A tyrosine in a loop marks one edge of the binding site on Mediator-associated protein 3, a Brassicaceae protein of which the sequence below may be a single domain. Beside it lies a largely nonpolar patch, from which a helix extends with glutamates at one end and basic residues toward the other.

Target sequence: MEEVAREEVEIDKDLRRKIKKTVKKILESSNLYKITEIKAREEASLKLDLDLSQDPYKVIVKEEVENFLEEAVKLIGNKLAMLPKRIESTSI

Starting minibinder, 67 residues: SSPAKRKLRVASEVIREYLRKKPGLSPAERDAAELVLRPSRFVLSSSSPKWARKALSLAERMIAVLQ

Here is the predicted structure of the unmutated complex.
Amino acid sequence: MEEVAREEVEIDKDLRRKIKKTVKKILESSNLYKITEIKAREEASLKLDLDLSQDPYKVIVKEEVENFLEEAVKLIGNKLAMLPKRIESTSI
Amino acid sequence: SSPAKRKLRVASEVIREYLRKKPGLSPAERDAAELVLRPSRFVLSSSSPKWARKALSLAERMIAVLQ
């Protein structure tokens, strides 16, 4: 009896890519001590003339922020692996 | 998320105290410590406990280097 049980939320692949690219550029150029996910989303919204605070766009921004953090954690971990530990020197 | 964030705040303060007071830190050790402290604002503002645990692991490894 129902014409459509549920309308799927669809995102244009080009728009999704454009959102991710814009967010990545903002994060790469930002002072990480001062910028937040909310600020990055606000800047991206202005650049794209879209309200990214609503789904499905908010999820896309969150995913890109998480990708950026994952890469940052990996890079820092690699730098730490190159440093000697001092703990063994205290056991002598 | 709250326990991991609390532990991260404490570990970050331990690292800052080492940077202020510990003599004989190499430039490489200072740089690594500062990098470990850099992403903490994103992590502490995130609702995801996953990122607090990941940042905490890095901070604990840095403390092991500095002790």

At the start, the binder's second helix meets that tyrosine, target Tyr33, through Arg38 and Arg41, and sets Phe42 into the patch. Its third helix lays Trp51, Leu58, Arg61 and Met62 along the target helix. All structures and binding outcomes here are computational predictions, and none comes from an assay. Each design is built on the current lead and compared with it, beginning with the starting sequence.

## Design 1: Trp51Tyr

Trp51Tyr makes essentially no difference to predicted complex formation. In the third helix, tyrosine rests on target Glu66, Leu69 and Glu70 as tryptophan does, and adds a hydrogen bond to Glu70. Losses elsewhere may offset this, since binder Gly24 and Leu58 let go of target Arg86 and Leu80, respectively. The starting sequence remains the current lead.

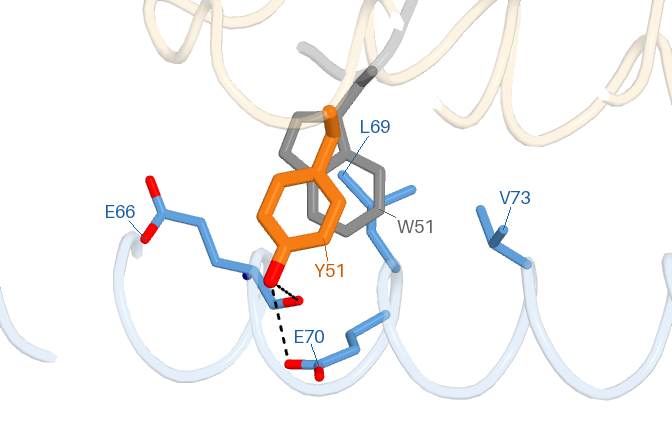
Trp51Tyr, with the old side chain in gray, the new one in orange, and target Glu66, Leu69, Glu70 and Val73 in blue. These views use one predicted model apiece and draw its polar contacts as dashes; the discussion ignores those that don't recur across predictions.

## Design 2: Lys22Ala/Glu34Ile/Gln67Arg

Lys22Ala/Glu34Ile/Gln67Arg, when placed in the current lead, shifts predicted binding sharply for the worse. Beforehand, binder loop residues Lys22 and Gln67 only graze target Arg86, and Glu34 in the second helix only grazes target Tyr33. Afterward the complex cannot be modelled reliably, which such marginal contacts do not explain.

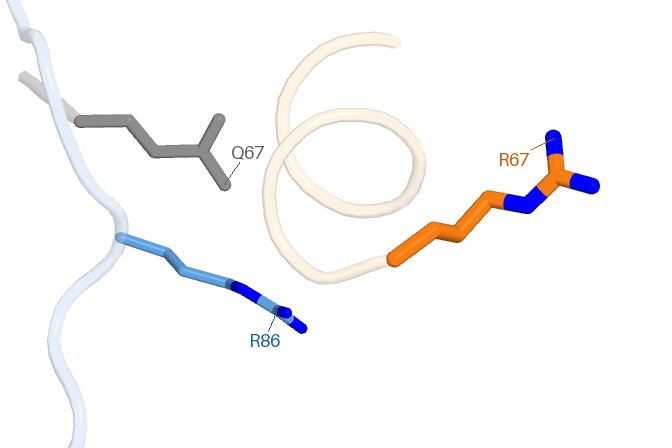
Gln67Arg near target Arg86, with the old binder superimposed on the new pose.

## Design 3: Pro27Glu/Leu35Ala/Arg38Ser

Consider Pro27Glu/Leu35Ala/Arg38Ser, which greatly worsens predicted binding. All three positions lie in the second helix, where Leu35 covers target Ile76 and Lys79, Arg38 leans on target Tyr33, and Pro27 has no lasting contact. The variant has no dependable docking position. Shortening two interface side chains is a plausible cause, although no mutation is isolated.

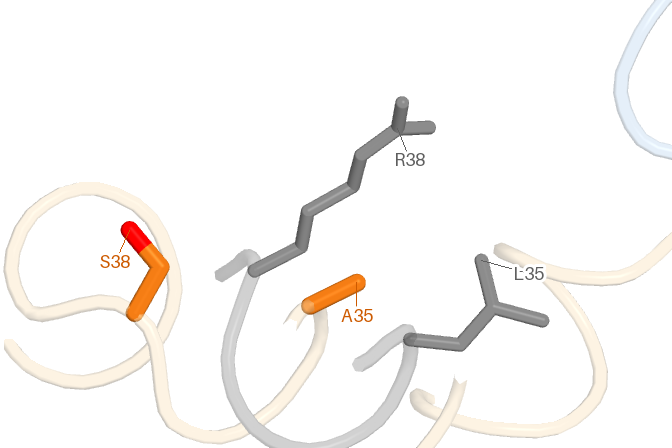
Arg38Ser and Leu35Ala, with the old binder overlaid on the new pose.

## Design 4: Ser45Lys

Ser45Lys is expected to leave the binder better able to bind. Serine, at the end of the second helix, hardly reaches target Thr36. Lysine lies against it and donates a hydrogen bond to the backbone of target Tyr33, probably because its long chain can carry an amino group across to the loop. This design becomes the current lead.

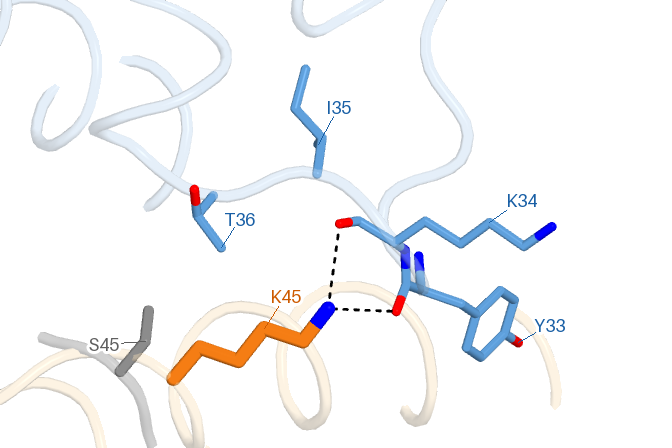
Ser45Lys beside target Tyr33, Lys34, Ile35 and Thr36.

## Design 5: Ser46Leu

For Ser46Leu, the predicted consequence is a large loss in complex formation. Ser46 sits in the loop between the second and third helices without consistently touching the target, yet leucine there leaves the binder's placement uncertain. The contacts offer no explanation, though the turn may need a small, polar residue.

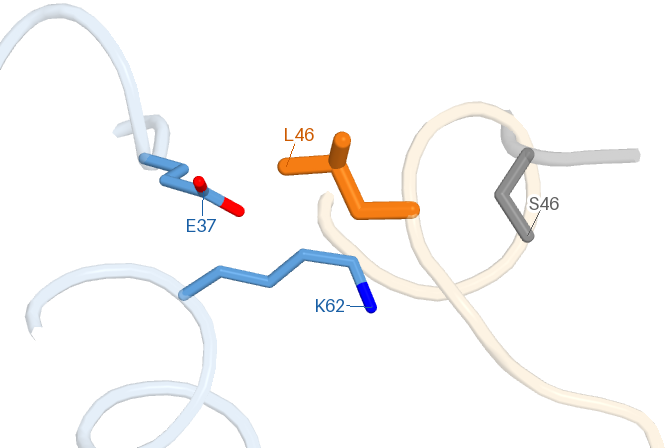
Ser46Leu with target Glu37 and Lys62, the old binder superimposed on the new pose.

## Design 6: Phe42Met

Introduced into the current lead, Phe42Met shifts computed binding unfavorably. Phenylalanine contacts target Leu27, Leu32, Ile35, Thr36, Glu37, Val65 and Leu69, of which methionine keeps only Leu32, Ile35 and Leu69. Binder Trp51 also loses touch with target Val73. A broad, rigid ring appears to fill this patch better than a flexible chain, and Phe42 stays.

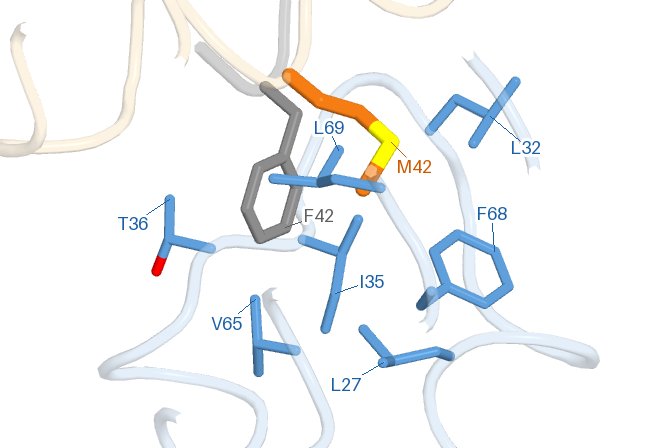
Phe42Met among target Leu27, Leu32, Ile35, Thr36, Val65, Phe68 and Leu69.

## Design 7: Arg61Leu

Consider Arg61Leu, which worsens modelled binding. From the third helix, arginine both rests on target Leu80 and hydrogen-bonds to the backbone of target Gly77. Leucine preserves only the nonpolar contact. The missing hydrogen bond may account for the decline, which comes despite a new salt bridge between binder Lys54 and target Glu70. Arg61 is retained.

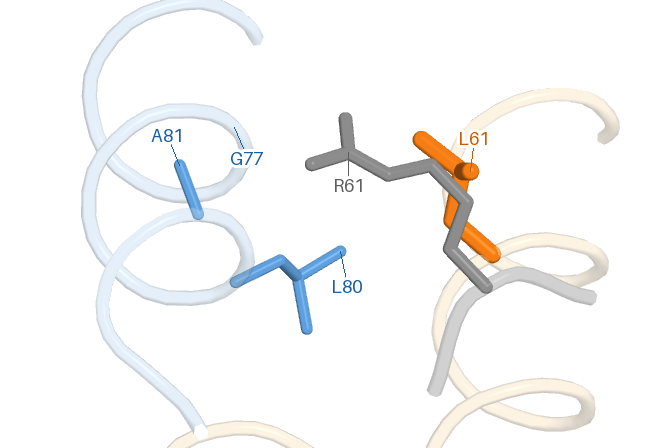
Arg61Leu beside target Gly77, Leu80 and Ala81.

## Design 8: Trp51Phe

The Trp51Phe variant is predicted to be far better able to bind. The smaller ring keeps target Glu66, Leu69 and Glu70 but gives up Val73, while neighboring binder Lys50 gains packing and a salt bridge with target Glu66. Phenylalanine may let this end of the helix settle differently, although the contacts do not fully explain so large a gain. The current lead now carries Ser45Lys/Trp51Phe.

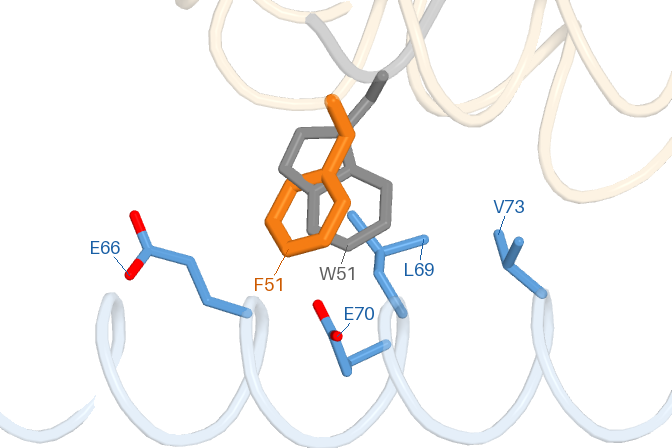
Trp51Phe against target Glu66, Leu69, Glu70 and Val73.

## Design 9: Lys22Leu/Leu25Met/Arg41Glu

Lys22Leu/Leu25Met/Arg41Glu brings a loss in predicted complex formation. In the binder's loop, Leu22 removes a positive charge near target Arg86, which position 25 merely brushes before and after. Binder Glu41 still touches target Tyr33 but lacks arginine's hydrogen bond, and binder Lys45 loses its bond to the backbone of target Lys34. These losses may outweigh the relief of repulsion.

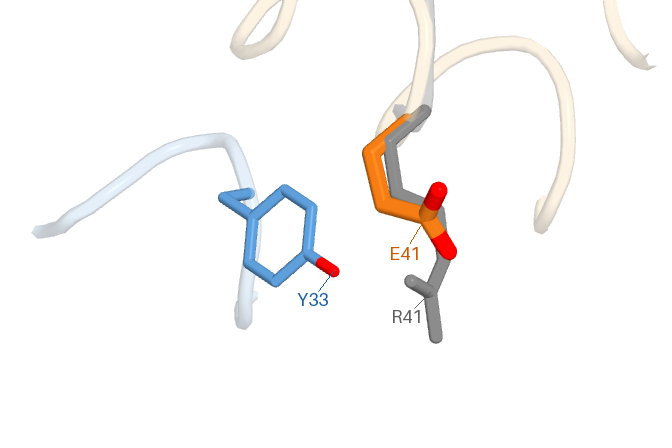
Arg41Glu next to target Tyr33.

## Design 10: Arg16Pro/Arg38Met/Arg41Lys

In the current lead, Arg16Pro/Arg38Met/Arg41Lys produces a strongly unfavorable shift in computed binding. Binder Met38 keeps target Leu32 and adds Tyr33, but binder Lys41 does not reproduce the hydrogen bond to that tyrosine. Proline replaces an arginine that scarcely meets the target, and may distort the first helix because it lacks a backbone amide hydrogen. The three effects cannot be separated.

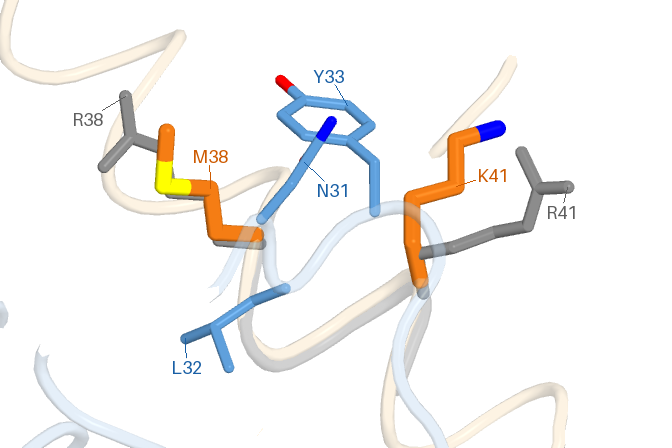
Arg38Met and Arg41Lys near target Asn31, Leu32 and Tyr33.

## Design 11: Val36Met/Phe51Glu/Leu66Glu

Consider Val36Met/Phe51Glu/Leu66Glu, which makes predicted binding much worse. In the current lead, Val36 touches target Leu80, Phe51 covers target Glu66, Leu69 and Glu70, and Leu66 is peripheral. No reliable complex emerges for the variant. Replacing a ring with a negative charge between two target glutamates probably contributes, though the other mutations may too.

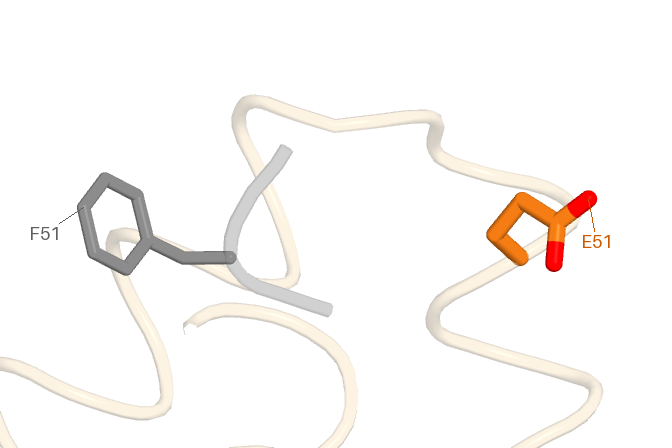
Phe51Glu, with the old binder overlaid on the new pose.

## Design 12: Leu35Asp

Leu35Asp is expected to leave the binder far less able to bind. Aspartate still touches target Ile76, and both it and binder Asp31 form salt bridges with target Lys79. However, binder Lys45 loses its hydrogen bond to the target Lys34 backbone, and binder Lys50 its packing against target Glu66. In this background, the new charge pairs apparently do not repay those losses and the removal of leucine's nonpolar surface.

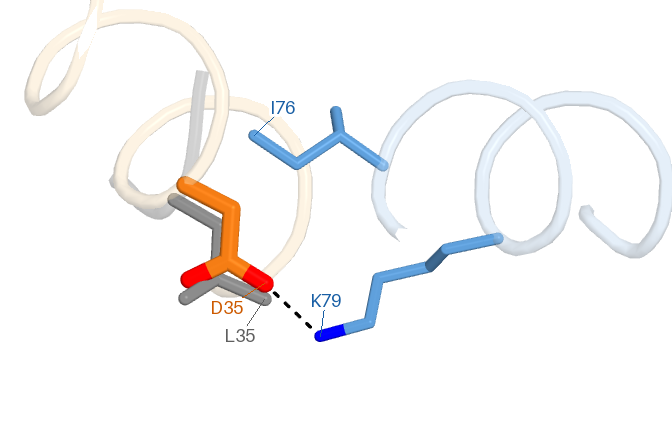
Leu35Asp beside target Ile76 and Lys79.

## Design 13: Leu35Val/Arg38Met/Lys50Asp

The computed consequence of Leu35Val/Arg38Met/Lys50Asp is a large loss in complex formation. Valine keeps target Ile76 and Lys79, but methionine loses arginine's contact with target Leu32. Binder Asp50 forfeits the salt bridge to target Glu66, and binder Phe51 parts from target Glu66 and Glu70. Repulsion between aspartate and this acidic patch is a reasonable, unisolated explanation.

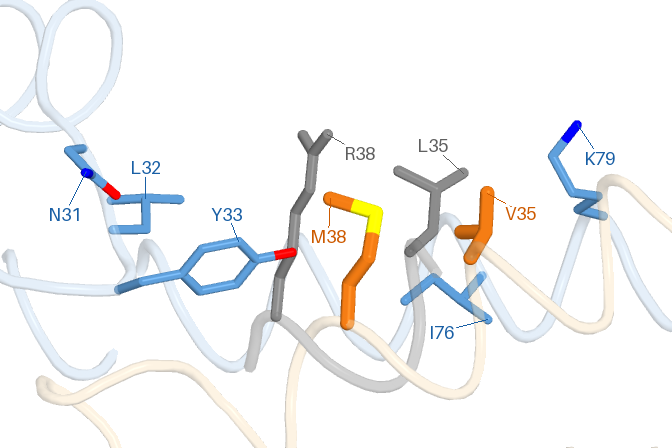
Leu35Val and Arg38Met with target Asn31, Leu32, Tyr33, Ile76 and Lys79.

## Design 14: Ser46Leu

Ser46Leu, placed this time in a lead carrying Phe51, shifts predicted binding heavily for the worse. Serine again has no persistent target contact, and the leucine variant again cannot be docked with confidence. The same result in both backgrounds is consistent with a structural role for this loop residue.

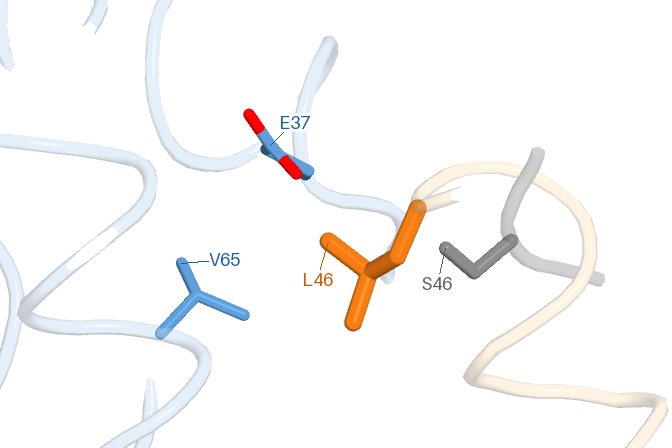
Ser46Leu with target Glu37 and Val65.

## Design 15: Leu35Asp/Arg41Ala/Phe51Trp

Consider Leu35Asp/Arg41Ala/Phe51Trp, which improves predicted binding. Binder Asp35 and Asp31 pair with target Lys79, as in design 12. Binder Ala41 touches target Tyr33 without arginine's hydrogen bond, and binder Glu34 now bonds to that tyrosine instead. The restored tryptophan regains target Val73.

Leu35Asp alone is strongly disfavored, and phenylalanine outranks tryptophan in design 8, so the gain seems to depend on context. Alanine may make room for Glu34, but it is never tested alone. This design becomes the current lead.

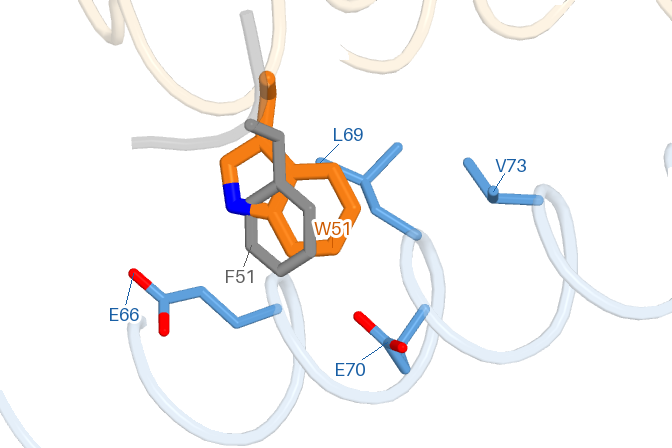
Phe51Trp against target Glu66, Leu69, Glu70 and Val73.

## Design 16: Phe42Arg/Trp51Lys/Lys54Tyr

The Phe42Arg/Trp51Lys/Lys54Tyr variant is predicted to be far less able to bind. Charged chains replace both aromatic residues that meet target Leu69, and tyrosine cannot form the salt bridge from binder Lys54 to target Glu70. No trustworthy binding geometry remains, plausibly because much of the nonpolar interface is removed at once.

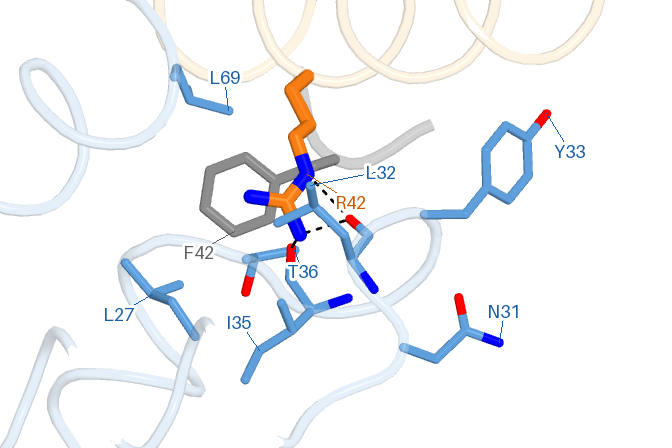
Phe42Arg with target Leu27, Asn31, Leu32, Tyr33, Ile35, Thr36 and Leu69.

## Overall comparison

Design 15 ranks highest, with predicted binding far better than that of the starting sequence and a confidently modelled interface. Its net mutations are Leu35Asp/Arg41Ala/Ser45Lys.

Final sequence: SSPAKRKLRVASEVIREYLRKKPGLSPAERDAAEDVLRPSAFVLKSSSPKWARKALSLAERMIAVLQ

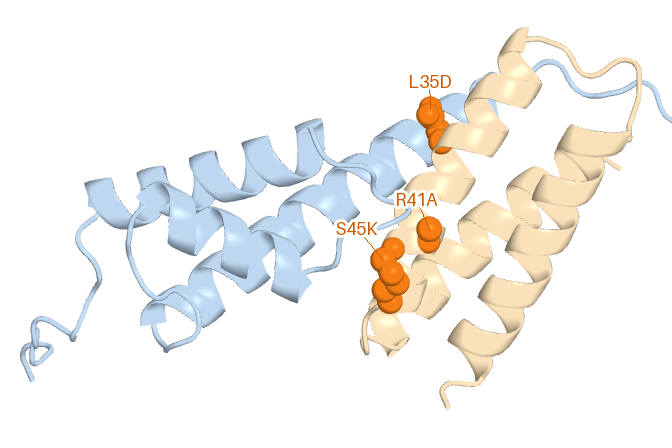
The final complex, with the target in pale blue, the binder in pale orange and the side chains that differ from the start as orange spheres.

The predictions favor an interface built on two aromatic binder residues: Phe42 in the patch around target Leu32, Ile35 and Leu69, and phenylalanine or tryptophan at position 51, depending on the surrounding sequence. Binder Pro39, Leu58 and Met62 extend the nonpolar contact along target Val73, Ile76 and Leu80, although none is varied here.

Around this core, the predictions favor long side chains that donate hydrogen bonds to the target backbone, namely binder Lys45 at the Tyr33 loop and binder Arg61 at Gly77. Binder lysines at positions 50 and 54 complement target Glu66 and Glu70. Aspartate at binder position 35, facing target Lys79, is favored only in the design that also has Ala41 and Trp51.

The single mutations predicted to be unfavorable are Phe42Met, Ser46Leu, Arg61Leu and unaccompanied Leu35Asp. With less certainty, the combined mutations argue against charged residues at binder positions 42 and 51, an acid at position 50, and proline within the first helix.